Designing an antibody Fv against a DUF2147 protein

The target is a DUF2147 domain-containing protein from Fulvitalea axinellae: MRNFLSVFFVLFASVSFAGNPKSKGIAGQWDIKGQNYTAIYQMDAYRGKYYGRLIEYTQAGKTIKGGKEDYFISDVQKSKGGGFIGKFYTPDGKEHKFTLTWKSDTELEAKIDIGGKISVEQWTKRK

The starting Fv has a heavy chain (HC) and a light chain (LC): VH: EVQLVESGGGLVQPGGSLRLSCAASGFSLSFLPMSWVRQAPGKGLEWVSVIRGFDRTLYADSVKGRFTISRHNSKNTLYLQMNSLRAEDTAVYYCARGYFGSNVWGQGTTVTVSS VL: DIVMTQSPSFLSASVGDRVTITCRASQGISSSSLAWYQQKPGKAPKLLIYAADILQSGVPSRFSGSGSGTEFTLTISSLQPEDFATYYCQQRDDDGRITFGQGTKLEIK

Here is the predicted structure of the unmutated complex.
């Protein structure tokens, strides 16, 4: 009904762990768990920053596939706290603030500020 | 306010050259997929070119070898360099941005190729 | 190249009617790559639907999309006077090449 990529509902289930892996990059594929959807994102390193594209997105039993080089996460770079900050683009073309925080060596929590409302995703590194 | 504004259209003779500009505001066009789409008078939409991540480009067969898409990230501007222009290149030229579809469009700039 | 063929090319209908526009691809395409646009005279196109059936933000709920493989439809459930426009389908393949249908002009009686 609504734009599935612009409205990521949140299921908070993570437990905080100590530790920020030093110099750890985020390139590669990640399993994404949102409130009522799942996805797979590809994060690519380019000239000192990271850019993300959709591999697939599944909600209510329907899966859509991302196009090659259809980047919607941009300019992701390290922040002072050991996590990352960048930009998230919803399908309506709007830019949103985006942060990633390490929860473990293989898990990140993403926070996306959509019009003052925080949408949260859990990211798990794929093998 | 996300906006795209085209400029640089005009009247040009066959065989001539023209450079179109598309200024982006309210977002950074860097790394994002950006397209040129044209529409001849009374006709439908025709895709011309796209620039994507890693500045990879693709062109419609009708313009390949004659047109070059590029962007200048610090100026937040997309370009279309058009060489060896032909009468069939006469159209309104739009720039557009989008992932699953083009969700932001400019107002268009008119190119007329006529002797 | 993938050819997108729309049917009908012209359509005349009354306010309140249910209108269906069909787009046929010359070969099977992913539903994720299919979009619909509305264009009013003198204006740039406006994205209505992407991924075949997902409504773009700000588009009235009377618009819907469906289909898969080679056949896709745009439906307006109760036509309004402001729906006078030309409608285009579009596909984008895995390499990023784009093709549009030839358009369907919708006239309101």
């Amino acid at each position: 009904m609504r734009n599935f990529l612009s409205v990521f509902f949140v299921l908070f289930a993570s437990v905080s762990f100590a530790g920020n892996p030093k110099s750890k990059g985020i390139a590669g594929q990640w399993d994404i768990k949102g409130q009522n959807y799942t996805a797979i994102y590809q994060m690519d390193a380019y000239r000192g920053k990271y850019y993300g594209r959709l591999i697939e997105y599944t909600q209510a039993g329907k899966t859509i596939k991302g196009g090659k080089e259809d980047y919607f996460i941009s300019d992701v770079q390290k922040s002072k706290g050991g996590g990352f900050i960048g930009k998230f683009y919803t399908p309506d073309g709007k830019e949103h603030k985006f942060t990633l925080t390490w929860k473990s060596d293989t898990e990140l929590e993403a926070k996306i500020d959509i019009g003052g409302k925080i949408s949260v995703e859990q990211w798990t590194k794929r093998k | 306010e996300v906006q795209l504004v085209e400029s640089g259209g005009g009247l040009v003779q066959p065989g001539g050259s023209l450079r179109l500009s598309c200024a982006a505001s309210g977002f950074s066009l860097s790394f994002l997929p950006m397209s040129w789409v044209r529409q001849a008078p009374g006709k439908g939409l025709e895709w011309v070119s796209v620039i994507r991540g890693f500045d990879r480009t693709l062109y419609a067969d009708s313009v390949k070898g004659r047109f070059t898409i590029s962007r200048h990230n610090s100026k937040n501007t997309l370009y279309l360099q058009m060489n060896s222009l032909r009468a069939e290149d006469t159209a309104v030229y739009y720039c557009a941005r989008g992932y699953f579809g083009s969700n932001v469009w400019g107002q268009g700039t008119t190119v007329t190729v006529s002797s | 190249d993938i050819v997108m063929t729309q049917s009908p090319s012209f359509l005349s209908a009354s306010v309140g009617d249910r209108v269906t526009i069909t787009c046929r691809a010359s070969q099977g395409i992913s539903s994720s790559s299919l979009a619909w646009y509305q264009q009013k005279p003198g204006k740039a196109p406006k994205l209505l639907i992407y991924a075949a059936d997902i409504l773009q933000s700000g588009v009235p709920s009377r618009f819907s999309g469906s289909g898969s493989g080679t056949e896709f439809t745009l439906t307006i459930s109760s036509l309004q006077p402001e729906d006078f426009a030309t409608y285009y389908c579009q596909q984008r393949d895995d390499d990023g090449r784009i093709t549009f249908g030839q358009g369907t002009k919708l006239e309101i009686k």

Residues are numbered sequentially along each chain, not by an antibody scheme. The site combines aromatic and aliphatic target residues (Tyr46, Tyr51, Leu54, Ile64, Tyr71, Phe72 and Tyr89), an acidic loop carrying Glu69 and Asp70, and a loop from Pro91 to Gly93. At the start, the HC covers the aromatic residues, while the LC reaches target Lys62, Ile64, Lys65, Asp70 and Pro91. All structures and outcomes here come from computation, and none was measured. Each mutant is built on the best design so far, the incumbent, and compared with it.

1. What happens when HC Gly53Ser and HC Asn103Ser are made together? The mutant ranks better and becomes the incumbent. HC Ser53 rests against target Tyr71, which glycine only grazed, and HC Phe54 gains contact with target Tyr51. HC Ser103 gives up asparagine's hydrogen bond to the target Pro91 backbone and has no steady partner. The added packing may outweigh that loss, but neither edit is tested alone.

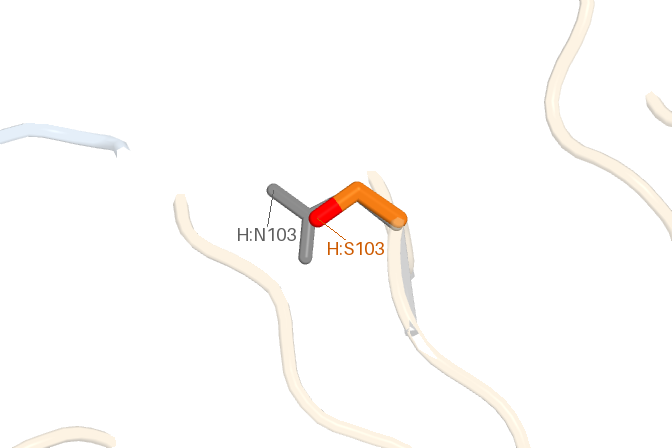
HC Asn103Ser, with the old binder laid onto the new pose, the old side chain gray and the new one orange; target residues, blue in other close-ups, are too distant to be drawn. Only one of the repeated predictions is pictured each time, with dashes for its possible hydrogen bonds; the text goes by what most predictions agree on, which may be fewer bonds.

2. How does HC Arg97Asn fare in CDR-H3? It is predicted to be neutral, and the incumbent stays. Arginine lies against target Gly93, whereas the shorter asparagine just brushes target Asp92. Neither that packing nor the positive charge seems to contribute much.

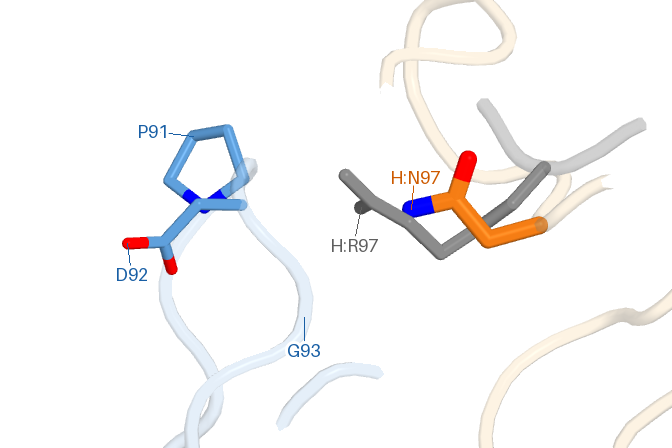
HC Arg97Asn beside target Pro91, Asp92 and Gly93.

3. What about HC Leu32Gln with HC Phe100Pro? Predicted affinity decreases, so both are dropped. HC Gln32 keeps leucine's contact with target Tyr89 but loses Gly93. HC Phe100 covers target Leu54 and Ile64, while proline finds no lasting contact. Both edits remove nonpolar surface from the interface, and proline also restricts the backbone, so either could be responsible.

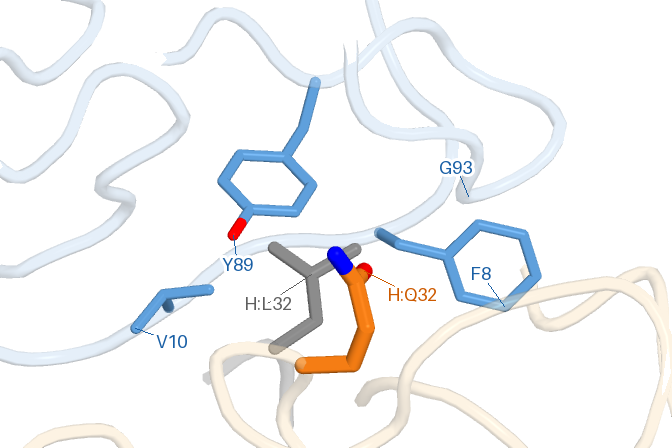
HC Leu32Gln with target Phe8, Val10, Tyr89 and Gly93, the old binder laid onto the new pose.

4. What does LC Asp94Ala do in CDR-L3? It is computed to be strongly unfavorable and is discarded. LC Asp94 shares a backbone-to-backbone hydrogen bond with target Lys68, which alanine hardly reaches. Alanine has the same backbone groups, so the aspartate side chain may help position the loop, or its charge may suit the nearby lysine.

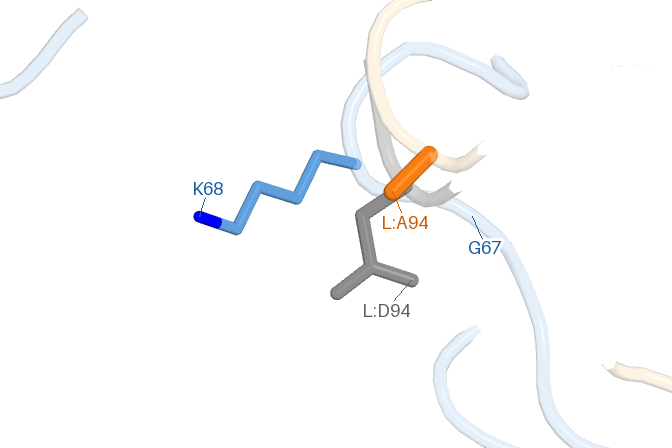
LC Asp94Ala beside target Gly67 and Lys68.

5. How does the design respond to HC Ser30Gln in CDR-H1? It ranks far worse, and serine stays. Serine only skims target Tyr89, and glutamine makes no steady contact with the target. So small a change in contacts does not explain so large a penalty.

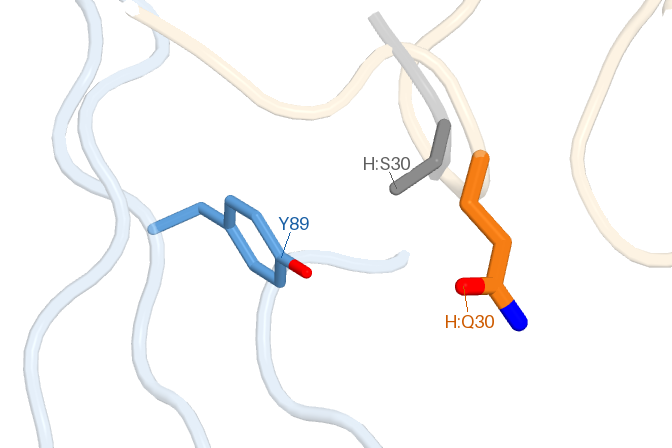
HC Ser30Gln with target Tyr89.

6. What follows from pairing HC Phe27Leu with HC Tyr99Phe? Predicted affinity increases, and both are carried forward. HC position 27 remains peripheral, now grazing target Lys94 as well as Gly93. HC Phe99 adds target Leu54 and Asp70 to tyrosine's contact with Phe72, suggesting that a ring without a hydroxyl settles better on this partly nonpolar patch, though the edits are not separated. Elsewhere, HC Ser28 meets target Glu95, HC Arg52 loses its packing against target Glu69, and LC Asp53 trades its salt bridge to target Lys62 for a backbone hydrogen bond.

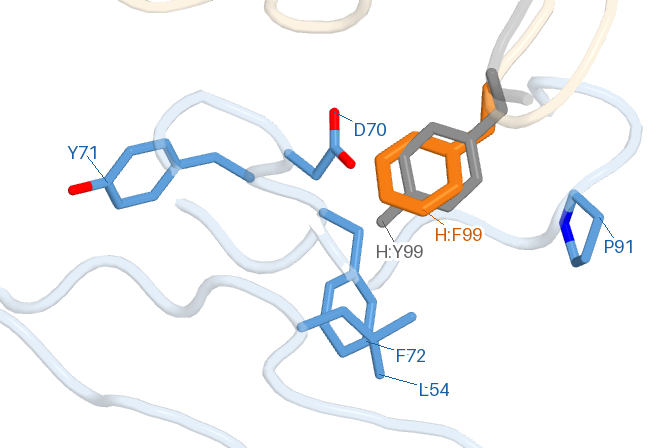
HC Tyr99Phe among target Leu54, Asp70, Tyr71, Phe72 and Pro91.

7. Where do HC Ser30Gly and HC Leu32Arg lead? The pair is predicted to be strongly deleterious and is not kept. Glycine loses serine's faint touch on target Tyr89. Leucine spans target Phe72, Tyr89 and Gly93, but arginine retains only Tyr89, and neighboring HC Phe31 loses target Phe72 and Ile73. A charge probably fits poorly in this nonpolar cluster, and glycine may loosen the loop. Restored contacts with target Glu69 and Lys62 do not compensate.

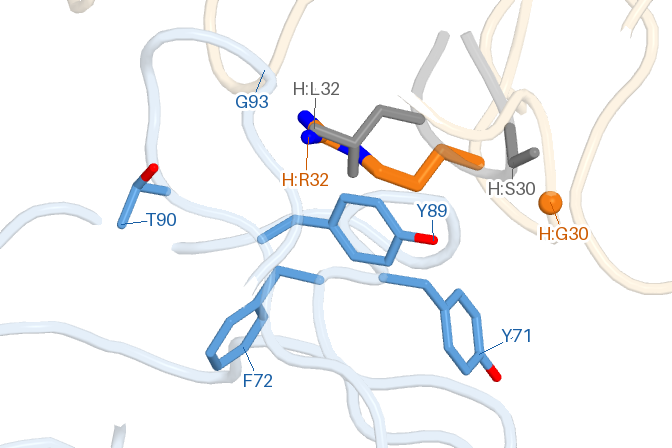
HC Leu32Arg and HC Ser30Gly with target Tyr71, Phe72, Tyr89, Thr90 and Gly93.

8. What is the effect of LC Arg92Asn? The mutant ranks about the same, so the incumbent stands. The salt bridge to target Asp70 disappears, and asparagine has no stable contact. However, HC Arg52 now pairs with target Asp70, and HC Arg56 lies against target Glu69. Other arginines appear able to cover the acidic loop when one is removed.

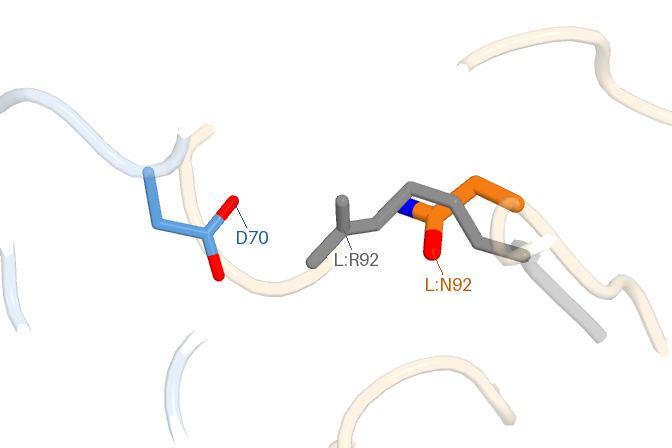
LC Arg92Asn with target Asp70.

9. How do HC Leu27Phe and HC Leu32Asn work together? They are computed to be highly unfavorable, and neither is retained. The pose shifts, and HC Phe27 leans on target Tyr89, where leucine only grazed Gly93 and Lys94. HC Asn32 keeps target Tyr89 but loses Phe72 and Gly93, while HC Phe31 loses target Phe72 and Tyr89. Glutamine, arginine and asparagine together suggest that HC position 32 needs a hydrophobic side chain, although each comes with another edit.

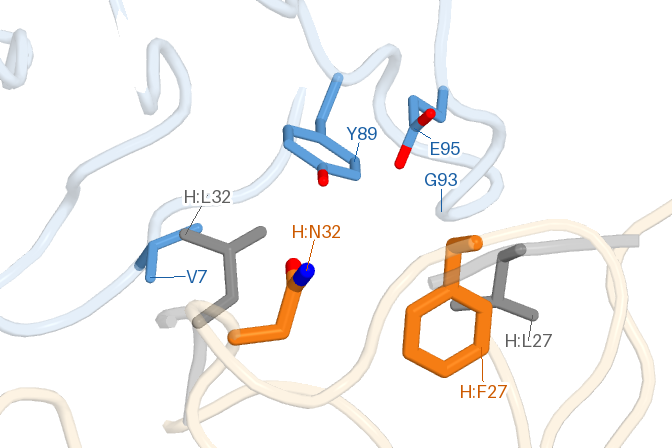
HC Leu32Asn and HC Leu27Phe with target Val7, Tyr89, Gly93 and Glu95, the old binder laid onto the new pose.

10. What comes of adding a hydroxyl in CDR-H2 through HC Phe54Tyr? The edit is predicted to be beneficial, giving a new incumbent. Phenylalanine touches target Tyr46, Tyr51 and Tyr71, while tyrosine keeps only Tyr46. But the pose shifts: HC Leu27 settles against target Tyr89, and HC Ser28 leaves target Glu95 to form a hydrogen bond with Asp75 and a backbone hydrogen bond with Tyr89. HC Phe31 gives up target Phe72 and Ile73. The benefit probably comes from this reseating more than from the edited ring's own packing.

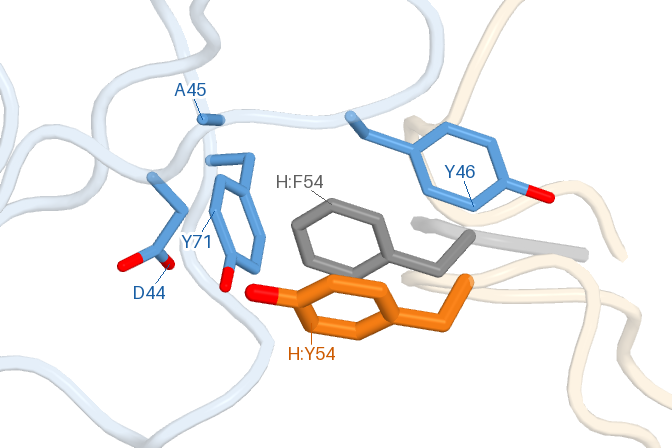
HC Phe54Tyr with target Asp44, Ala45, Tyr46 and Tyr71, the old binder laid onto the new pose.

11. What if HC Phe100Leu accompanies HC Ser103Asn? Predicted affinity is essentially unchanged, and the incumbent remains. Leucine holds target Ile64 and Asp70 but loses Leu54 and the backbone hydrogen bond with Asp70. In the incumbent's current pose, HC Ser103 bonds to the backbones of target Pro91 and Gly93; asparagine keeps the Pro91 bond, and both touch Asp92. HC Phe99 takes over target Leu54 while leaving Tyr89 and Thr90, and LC Ile54 gains target Ile64, so redistributed packing may balance the losses.

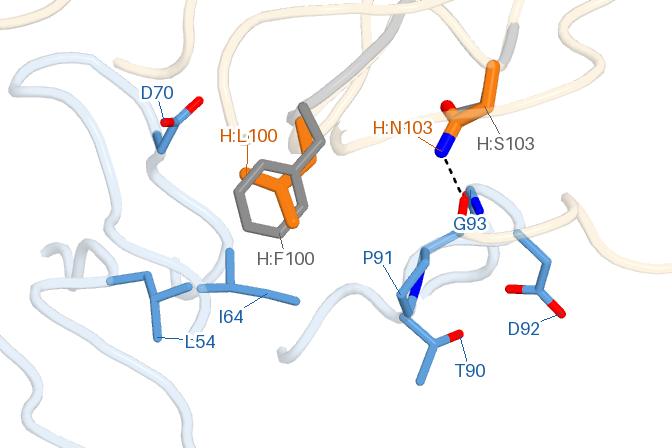
HC Ser103Asn and HC Phe100Leu with target Leu54, Ile64, Asp70 and Thr90 through Gly93.

12. How does LC Tyr50Arg with LC Ile54Leu compare? The pair is predicted to be neutral and is not adopted. Arginine, at a framework position, rests on target Pro91 as tyrosine did, and leucine meets target Ile64 more fully than isoleucine. HC Phe100 gains target Gly66, but HC Ser103 loses its bond to target Gly93 and LC Gln56 leaves target Asp92. These exchanges seem to cancel.

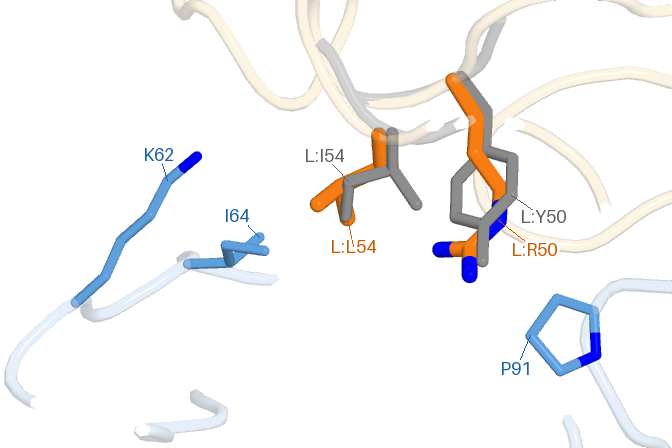
LC Tyr50Arg and LC Ile54Leu with target Lys62, Ile64 and Pro91.

13. What results from HC Tyr54Phe plus HC Phe99Trp? The mutant ranks worse and is set aside. HC Phe54 regains target Tyr51 and Tyr71. Tryptophan keeps target Phe72 and Pro91 and adds Leu54, but loses Asp70, Tyr89 and Thr90. The pose shifts, pulling HC Leu27 off target Tyr89 and breaking the HC Ser28 hydrogen bonds, although HC Phe31 packs more widely. This resembles mutant 10 in reverse, so the bulkier tryptophan need not be the cause.

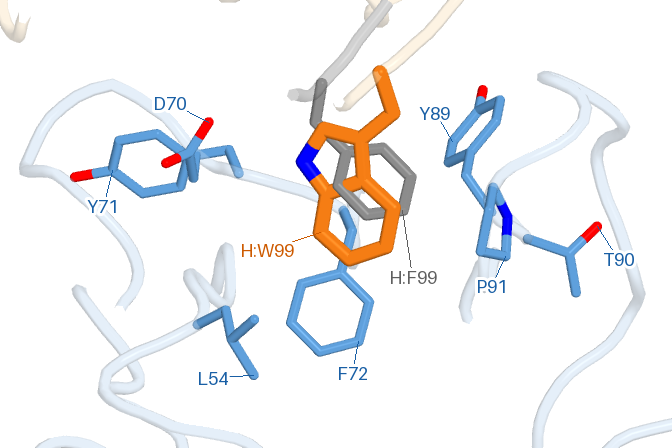
HC Phe99Trp among target Leu54, Asp70, Phe72, Tyr89 and Pro91.

14. What do HC Phe31Leu and HC Phe99Tyr do together? Predicted affinity decreases sharply, and the incumbent is kept. HC Leu31 still reaches target Tyr46 and Tyr51 but misses Tyr71. HC Tyr99 holds target Asp70 and Phe72 but loses Tyr89, Thr90 and Pro91. Hydrogen bonds from other HC residues to target Tyr46, Asp70 and Pro91 also vanish. Losing a ring among the tyrosines and adding a hydroxyl to a packed surface could each contribute, the latter in keeping with mutant 6.

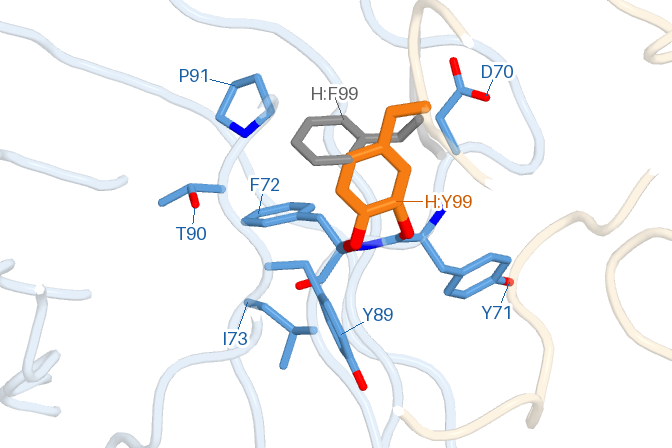
HC Phe99Tyr among target Asp70, Phe72, Tyr89, Thr90 and Pro91.

The best design overall is mutant 10, which ranks far better than the start and has a confidently predicted interface. It carries HC Phe27Leu, Gly53Ser, Phe54Tyr, Tyr99Phe and Asn103Ser, with the LC unchanged: VH: EVQLVESGGGLVQPGGSLRLSCAASGLSLSFLPMSWVRQAPGKGLEWVSVIRSYDRTLYADSVKGRFTISRHNSKNTLYLQMNSLRAEDTAVYYCARGFFGSSVWGQGTTVTVSS VL: DIVMTQSPSFLSASVGDRVTITCRASQGISSSSLAWYQQKPGKAPKLLIYAADILQSGVPSRFSGSGSGTEFTLTISSLQPEDFATYYCQQRDDDGRITFGQGTKLEIK

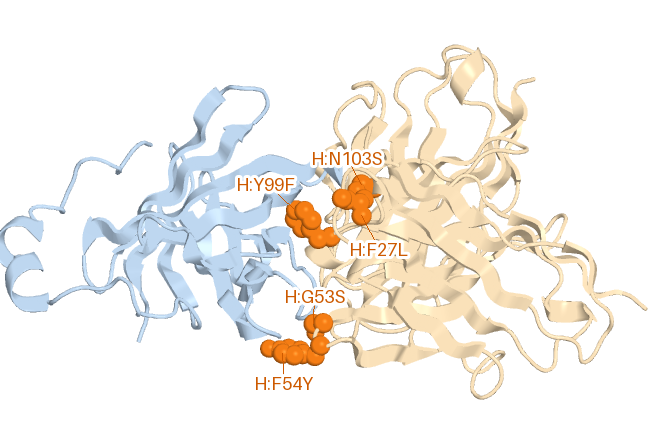
The final complex, with the target pale blue, the binder pale orange and the side chains that differ from the start as orange spheres.

For this target, the predictions favor a hydrophobic HC core: Phe31 against target Tyr46, Tyr51 and Tyr71, Leu32 against target Tyr71 and Tyr89, Phe99 across target Phe72 and Tyr89 to Pro91, and Phe100, or possibly leucine, on target Ile64. They favor tyrosine at HC position 54, with a pose that lets HC Ser28 bond to target Asp75 and Tyr89. Small polar residues fit around this core, with HC Ser53 bonding to target Glu69 and HC Ser103 to the target Pro91 loop.

Arginines suit target Glu69 and Asp70, though LC Arg92 appears replaceable, as do HC Arg97 and the pair LC Tyr50 and Ile54. The clearest predicted warnings come from single edits: avoid glutamine in place of HC Ser30 and alanine in place of LC Asp94. Paired edits argue, less directly, against polar or charged residues at HC 32, glycine at HC 30, leucine at HC 31, tyrosine or perhaps tryptophan at HC 99, and proline at HC 100.